User: The target is glutaredoxin.

Target sequence: MGPELRESIDAFVAEHRVVLFMKGTKDAPRCGFSNTCVQILNSMNVPFADVDILANEDLRQGMKDYSSWPTFPQLYVGGEFFGGCDITVDAFKDGSLKEELERAMLE

Starting antibody Fv, numbered sequentially along each chain: VH: QVQLVQSGAEVKKPGASVKVSCKASGYTFTNGYINWMRQAPGQGLEWMGWIVEFFGATTYADKFQGRVTFTLDTSISTAYMELSRLRSDDTAVYYCARRELPKLGGDDGYWGQGTLVTVSS VL: DVVMTQSPLSLPVTLGQPASISCRSSQSILGETASNSVHWYLQKPGQSPQLLIYLISKRASGVPDRFSGSGSGTDFTLKISRVEAEDVGVYYCMQTYGQTSTFGQGTKLEIK

Here is the predicted structure of the unmutated complex.
Amino acid sequence: MGPELRESIDAFVAEHRVVLFMKGTKDAPRCGFSNTCVQILNSMNVPFADVDILANEDLRQGMKDYSSWPTFPQLYVGGEFFGGCDITVDAFKDGSLKEELERAMLE
Amino acid sequence: QVQLVQSGAEVKKPGASVKVSCKASGYTFTNGYINWMRQAPGQGLEWMGWIVEFFGATTYADKFQGRVTFTLDTSISTAYMELSRLRSDDTAVYYCARRELPKLGGDDGYWGQGTLVTVSS
Amino acid sequence: DVVMTQSPLSLPVTLGQPASISCRSSQSILGETASNSVHWYLQKPGQSPQLLIYLISKRASGVPDRFSGSGSGTDFTLKISRVEAEDVGVYYCMQTYGQTSTFGQGTKLEIK
Repeated sequence: MGPELRESIDAFVAEHRVVLFMKGTKDAPRCGFSNTCVQILNSMNVPFADVDILANEDLRQGMKDYSSWPTFPQLYVGGEFFGGCDITVDAFKDGSLKEELERAMLE
Repeated sequence: QVQLVQSGAEVKKPGASVKVSCKASGYTFTNGYINWMRQAPGQGLEWMGWIVEFFGATTYADKFQGRVTFTLDTSISTAYMELSRLRSDDTAVYYCARRELPKLGGDDGYWGQGTLVTVSS
Repeated sequence: DVVMTQSPLSLPVTLGQPASISCRSSQSILGETASNSVHWYLQKPGQSPQLLIYLISKRASGVPDRFSGSGSGTDFTLKISRVEAEDVGVYYCMQTYGQTSTFGQGTKLEIK
């Protein structure tokens, strides 16, 4: 992954407090895992940026390197990688996702 | 010096599509957003959405979702806005504007000159 | 869903006098980044809009210090300490919240 792509990812996730790199878009998810994360974030009434990694193969591969995580979706909160779908679901169920999102929105 | 130069005026019939280009120069076409706005005659500014310069992530305003598409050709530092299924109330001047990614201070003082799109029978 | 309500919509001002324009947002600003902030633009007659103030209070390059911005929460203000003839035009506030932006209706500043 080149330094220009890394710099762009760094700046994007720092600016948009909640970012979901996903297959498809929030209005047209292309996989069930991505759809699940979208539904969770929508149910929590949290504004987030969505990025369709199927539209850009260099970004798709770059995000795997960036997070050291091989699959999508990938949720970023407060500029930091939070987790994929399973981690997001677990955190939603136990309430810790709400706490993390509220903290990120205040920063 | 930063410049955004847009394609020329267009006249279209209802039901057609229009594609407006926005060519950037004077900076590296990375680490920023290209925003698209429009302004109907005698009316205020209306935000249509944005596209990230380097990797093409997009957001569209709800009003335009399903009718507008933003694209890039990074090899020539050019952004495009395509609006489909045109109606007479789509007659407006369309603007592109650049904003740096907000971590860098967020400066979108660079606007294109505008592109008049007229939709008439 | 964010609505920016700008007032006044028309602002006649005597040369050399101060002017003040307000915007009220339907959504409170919780932090200050370009994705959660308020910006001000001026569109002079026959021209493209130009940035005046970004991130609530920062002047864009080349903007005279007679322009200032302030505000927090839902209420934001642009002030001109002494209006000059070159200040004629339409002023827009714009809020960015999350990944979307919304302009106010505009305030037409005219010299009496």

Model: Every structure and every effect on binding here is a computational prediction about the interface, with nothing measured.

User: Hypothetically, would Y to L at VH position 33 make this antibody worse at binding the target or better?

Model: Worse, by prediction. VH Y33 rests against the target's F12 and H16 and hydrogen-bonds to that histidine. Leucine has neither an aromatic ring nor a hydroxyl, which plausibly explains the drop, though the variant cannot be placed reliably enough to read its contacts. The starting design remains the current lead.

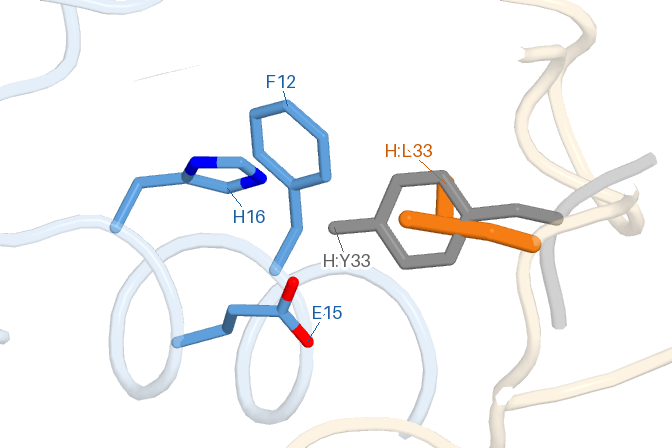
Y to L at VH position 33, with the old side chain in gray, the new one in orange, and target F12, E15 and H16 in blue. These views use one predicted model apiece and draw its polar contacts as dashes; the text follows the consensus of the predictions, so the two can differ.

User: What's the binding outcome of F to Y at VH position 54 together with E to T at VL position 32?

Model: A predicted improvement, and this variant becomes the current lead. Either ring at VH 54 lies against target E4, L5 and S8. VL E32 has no stable contact, whereas the threonine meets target E107 and hydrogen-bonds to its backbone. Removing a negative charge near that acidic chain end may help, but neither substitution is tested alone.

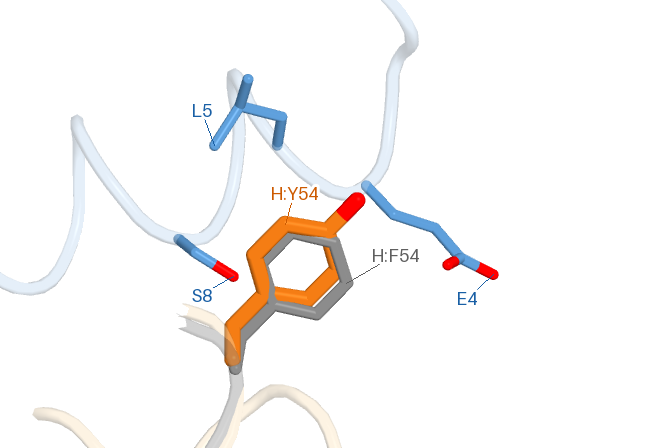
F to Y at VH position 54, with target E4, L5 and S8.

User: Rate Y to F at VH position 54 plus I to V at VL position 56: helps, hurts, or neutral?

Model: It hurts predicted binding, so the current lead stays. The VH 54 ring keeps the same neighbors, and VL 56 has no lasting target contact in either form. Elsewhere, VL T33, A34 and S35 each lose a hydrogen bond with target E15. The contacts at the substituted positions don't explain that loss.

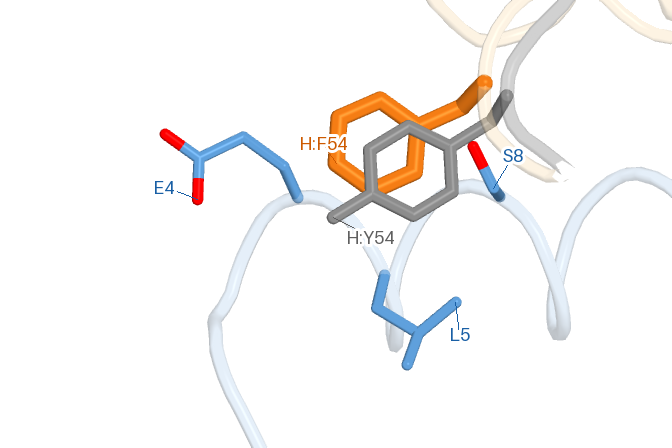
Y to F at VH position 54, with target E4, L5 and S8.

User: Would binding be worse or better with T to P at position 30 and Y to E at 33 in VH, plus T to R at 33 and S to G at 35 in VL?

Model: Far worse, as modelled, and none is kept. In the current lead, the VH T30 backbone hydrogen-bonds to target S8, VH Y33 engages target F12 and H16, and VL T33 and S35 both bond to target E15. The variant has no dependable bound arrangement. A glutamate at VH 33 could repel target E15, but four simultaneous changes leave the cause open.

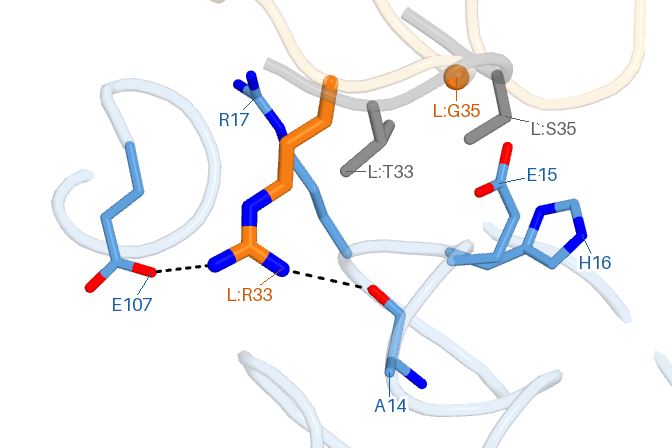
T to R at VL position 33 and S to G at VL position 35, with target A14, E15, H16, R17 and E107.

User: What's the outcome of Y to F at position 54, P to K at 102 and L to D at 104 in VH, with A to W at VL position 34?

Model: An improvement in computed binding, and all four carry forward. VH F54 lies against target E4 and L5. VH K102 only grazes target A11 and E15, where proline sits more snugly, and VH 104 has no steady partner before or after. VL W34 brushes target E15, while the backbone hydrogen bonds from VL 34 and 35 to that residue disappear. In exchange, VH N31 gains contact with target E7, and VH Y33 with target E15. Lysine may suit this acidic neighborhood, though this variant alone cannot show that.

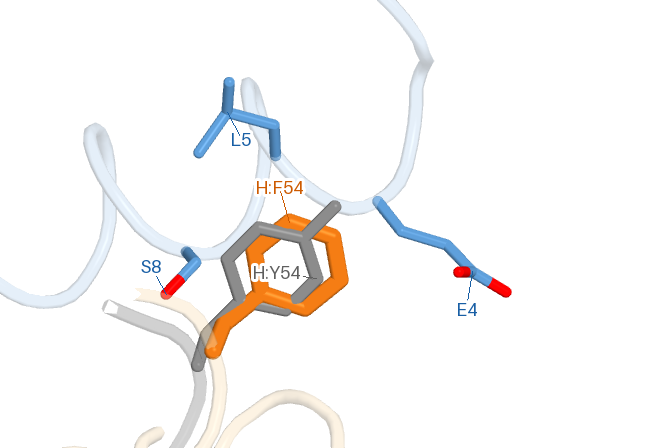
Y to F at VH position 54, shown beside target E4, L5 and S8.

User: Does E to R at VH position 100 help, hurt, or make no difference?

Model: It helps, by prediction, and joins the current lead. Neither residue holds a contact with the target, and VL Q99 loses its hydrogen bond to target K26, so contacts don't account for the gain. One possibility is that a more positive CDR-H3 loop better complements the acidic residues on the target helix.

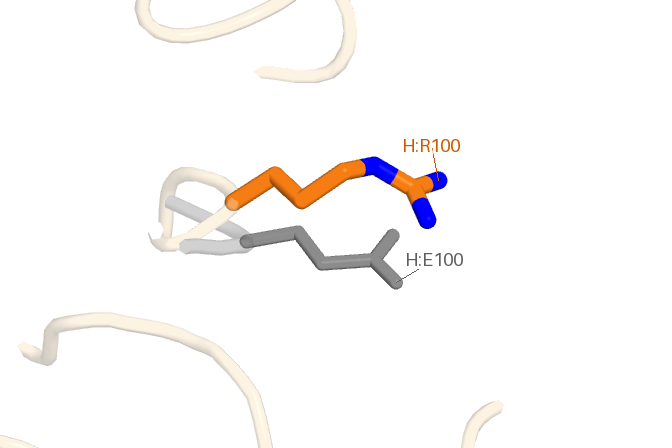
E to R at VH position 100, with no target residue close enough to draw.

User: Hypothetically, would K to P at VH position 102 make binding worse or better?

Model: Far worse in the prediction, so lysine stays. VH K102 lightly touches target A11 and E15. Proline grazes only the latter, and VH Y33 loses its hydrogen bond to that glutamate. So large an effect from such light contact suggests that the lysine's charge, or the backbone freedom it allows, matters in this version of the loop.

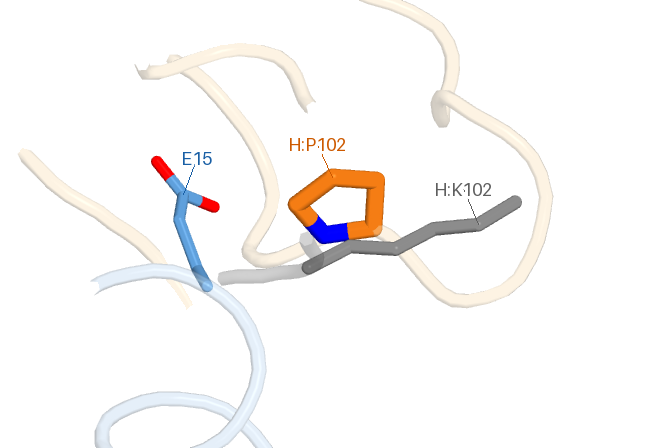
K to P at VH position 102, with target E15.

User: What comes of Y to N at position 33, R to Y at 99 and K to S at 103 in VH, along with T to R at VL position 32?

Model: A large reduction in expected binding, leaving the current lead unchanged. Before the substitutions, VH Y33 hydrogen-bonds to target E15 and H16, and VH R99 forms a salt bridge with the same glutamate. VH K103 and VL T32 bond to the target backbone at E107 and M105, respectively. The variant's placement is too uncertain to describe. Removing two partners of target E15 is a plausible cause, but it isn't isolated.

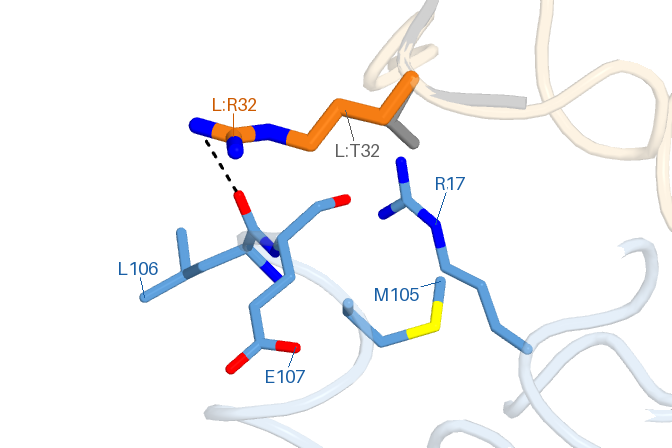
T to R at VL position 32, with target R17, M105, L106 and E107.

User: Rate L to N at VH position 101 with N to M at VL position 36: helps, hurts, or neutral?

Model: About neutral, as computed, and the pair is not adopted. VH L101 fits against target S8, A11 and F12, which asparagine only skims, while methionine at VL 36 firms up a faint contact with target M105. Around target E15, VH Y33 loses its hold and VL S35 shifts its hydrogen bond to the backbone. The gains and losses may cancel.

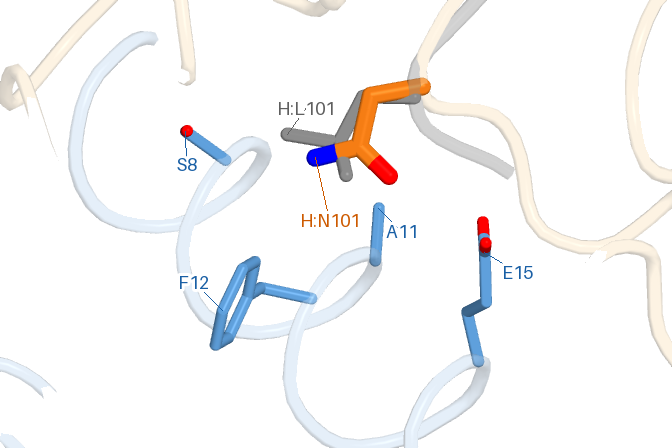
L to N at VH position 101, with target S8, A11, F12 and E15.

User: Would F to S at VH position 55 make this a worse binder or a better one?

Model: A far worse one, by prediction, so phenylalanine stays. Its ring sits among target L5, S8, I9, F12 and L59, a mostly hydrophobic patch, and its backbone hydrogen-bonds to target N56. Serine makes only glancing contact with target V51, N56 and L59. VH F54 takes over some of the old contacts but leaves target E4, and VH W50 loses target F12. A small polar side chain apparently cannot fill this space.

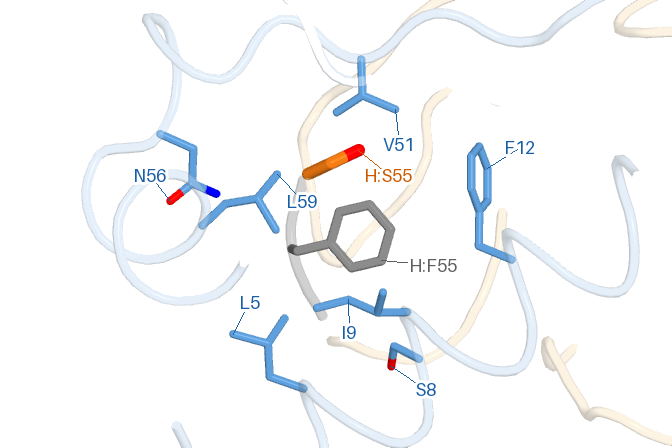
F to S at VH position 55, with target L5, S8, I9, F12, V51, N56 and L59.

User: What's the binding outcome of V to S at VH position 52?

Model: A predicted reduction, and valine is retained. It presses against target F12, which serine hardly reaches. VH W50 also loses that ring, and VH Y33 loses its hydrogen bond to target E15. New contacts, from VH Y33 to target H16 and VH F55 to target F21, seem not to replace the lost nonpolar cover.

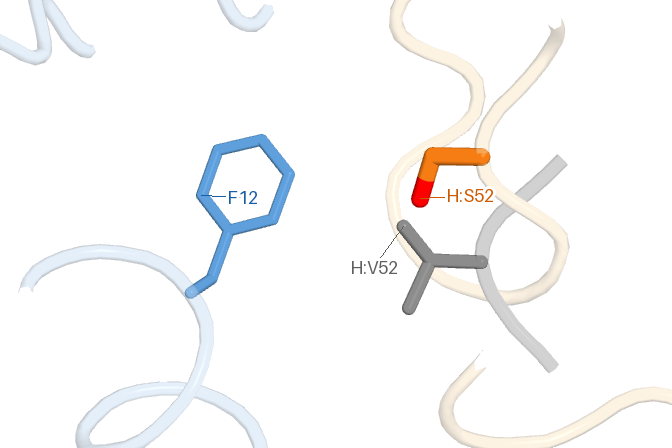
V to S at VH position 52, with target F12.

User: Rate F to K at position 54 and L to E at 101, both in VH: helps, hurts, or neutral?

Model: It hurts modelled binding badly, and the current lead stands. VH F54 covers target E4, L5 and S8, and VH L101 continues along that helix over S8, A11 and F12. No trustworthy complex emerges for the variant. Burying charges in place of these hydrophobic groups is probably costly, although either substitution could dominate.

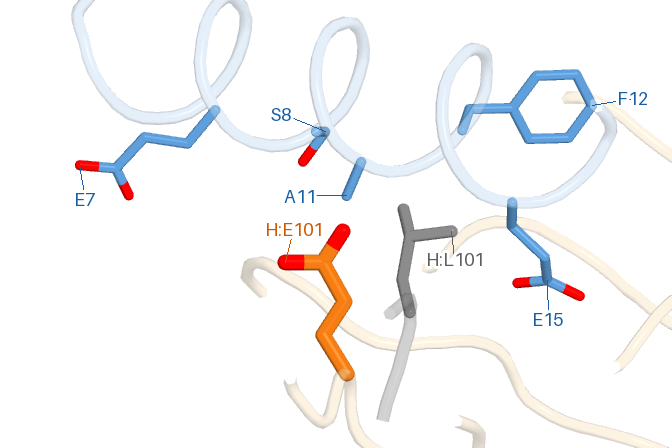
L to E at VH position 101, overlaid on the earlier design's pose, with target E7, S8, A11, F12 and E15.

User: Hypothetically, is binding worse or better with S to D at VL position 35?

Model: It is predicted to be far worse, so serine stays. VL S35 hydrogen-bonds to target E15 and H16. Aspartate still touches the histidine but bonds instead to target R17, including a salt bridge. Meanwhile, VH Y33 and VL T33 lose their hydrogen bonds to target E15. An acid beside that glutamate likely disrupts more than the new salt bridge repays.

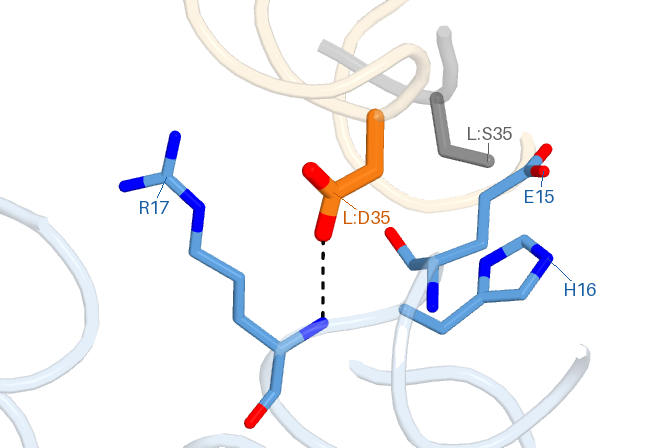
S to D at VL position 35, with target E15, H16 and R17.

User: What's the outcome of Y to K at VH position 33, with T to Y at 32, T to I at 33 and S to N at 35 in VL?

Model: A large reduction in computed binding, and none carries forward. VH K33 forms a salt bridge with target E15 and bonds to target H16, but lacks tyrosine's contact with target F12. VL Y32 and I33 rest on target L106 and R17 without the threonines' hydrogen bonds to the target backbone. VL N35 keeps a bond to target E15 but not H16, and VL L30 loses target L106. These losses may outweigh the added charge pair, with no single substitution identifiable as the cause.

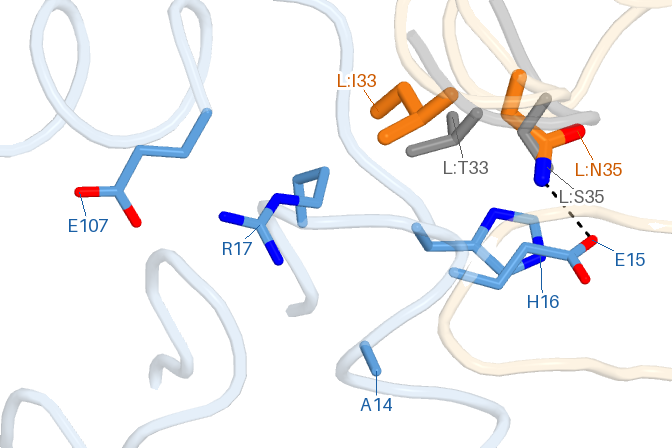
T to I at VL position 33 and S to N at VL position 35, with target A14, E15, H16, R17 and E107.

User: Rate G to S at VH position 105: helps, hurts, or neutral?

Model: It hurts, by prediction, and glycine is kept. Neither residue steadily touches the target. Yet VH Y33 loses its contacts with target F12 and E15 and settles against H16, while VL S35 gains hydrogen bonds to target E15. The effect looks indirect, perhaps because glycine permits a loop shape that serine disfavors.

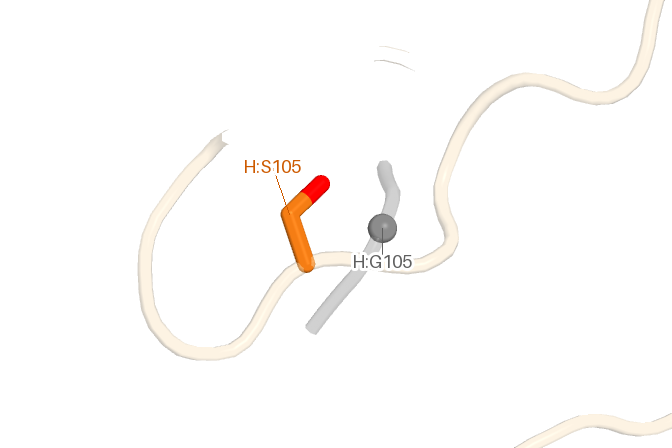
G to S at VH position 105, with no target residue close enough to draw.

User: Which design is best overall?

Model: The current lead, whose predicted binding is far better than the start's, with a confidently modelled interface. In VH it carries E to R at position 100, P to K at 102 and L to D at 104. In VL it carries E to T at 32 and A to W at 34.

Final sequence: VH: QVQLVQSGAEVKKPGASVKVSCKASGYTFTNGYINWMRQAPGQGLEWMGWIVEFFGATTYADKFQGRVTFTLDTSISTAYMELSRLRSDDTAVYYCARRRLKKDGGDDGYWGQGTLVTVSS VL: DVVMTQSPLSLPVTLGQPASISCRSSQSILGTTWSNSVHWYLQKPGQSPQLLIYLISKRASGVPDRFSGSGSGTDFTLKISRVEAEDVGVYYCMQTYGQTSTFGQGTKLEIK

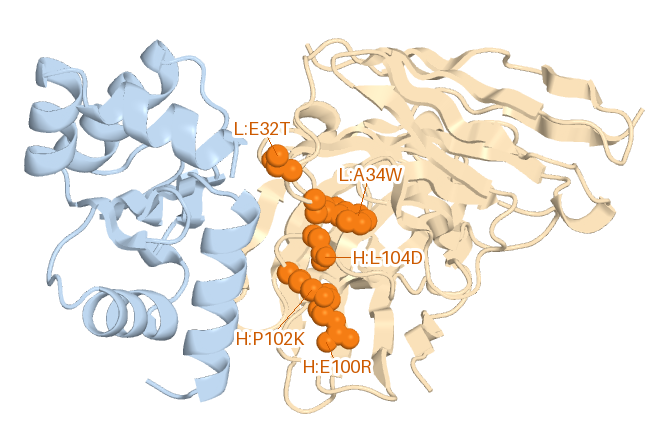
The whole final complex, with the target in pale blue, the binder in pale orange, and side chains that differ from the start as orange spheres.

User: What does this target want from a binder?

Model: The predictions favor hydrophobic cover around target F12, especially a large ring at VH 55 and a nonpolar side chain at VH 52. VH W50, F54 and L101 extend that surface, and both phenylalanine and tyrosine at VH 54 appear in improved variants.

Around target E15 and H16, they favor tyrosine at VH 33 for both packing and hydrogen bonding, a salt bridge from VH R99, and small hydroxyl side chains at VL 33 and 35. VL T32 adds a bond to the backbone near the target's chain end. Support for VH R99 and the two VL threonines comes only from contacts and combined substitutions. In CDR-H3, VH R100, K102 and G105 are each preferred to the alternative tried, despite little direct contact.

The predictions argue against serine in the hydrophobic patch, an acid at VL 35, a return to proline at VH 102, and replacing VH Y33. They also favor preserving the packing and hydrogen bonds around target F12 and E15 over trading them for a new salt bridge.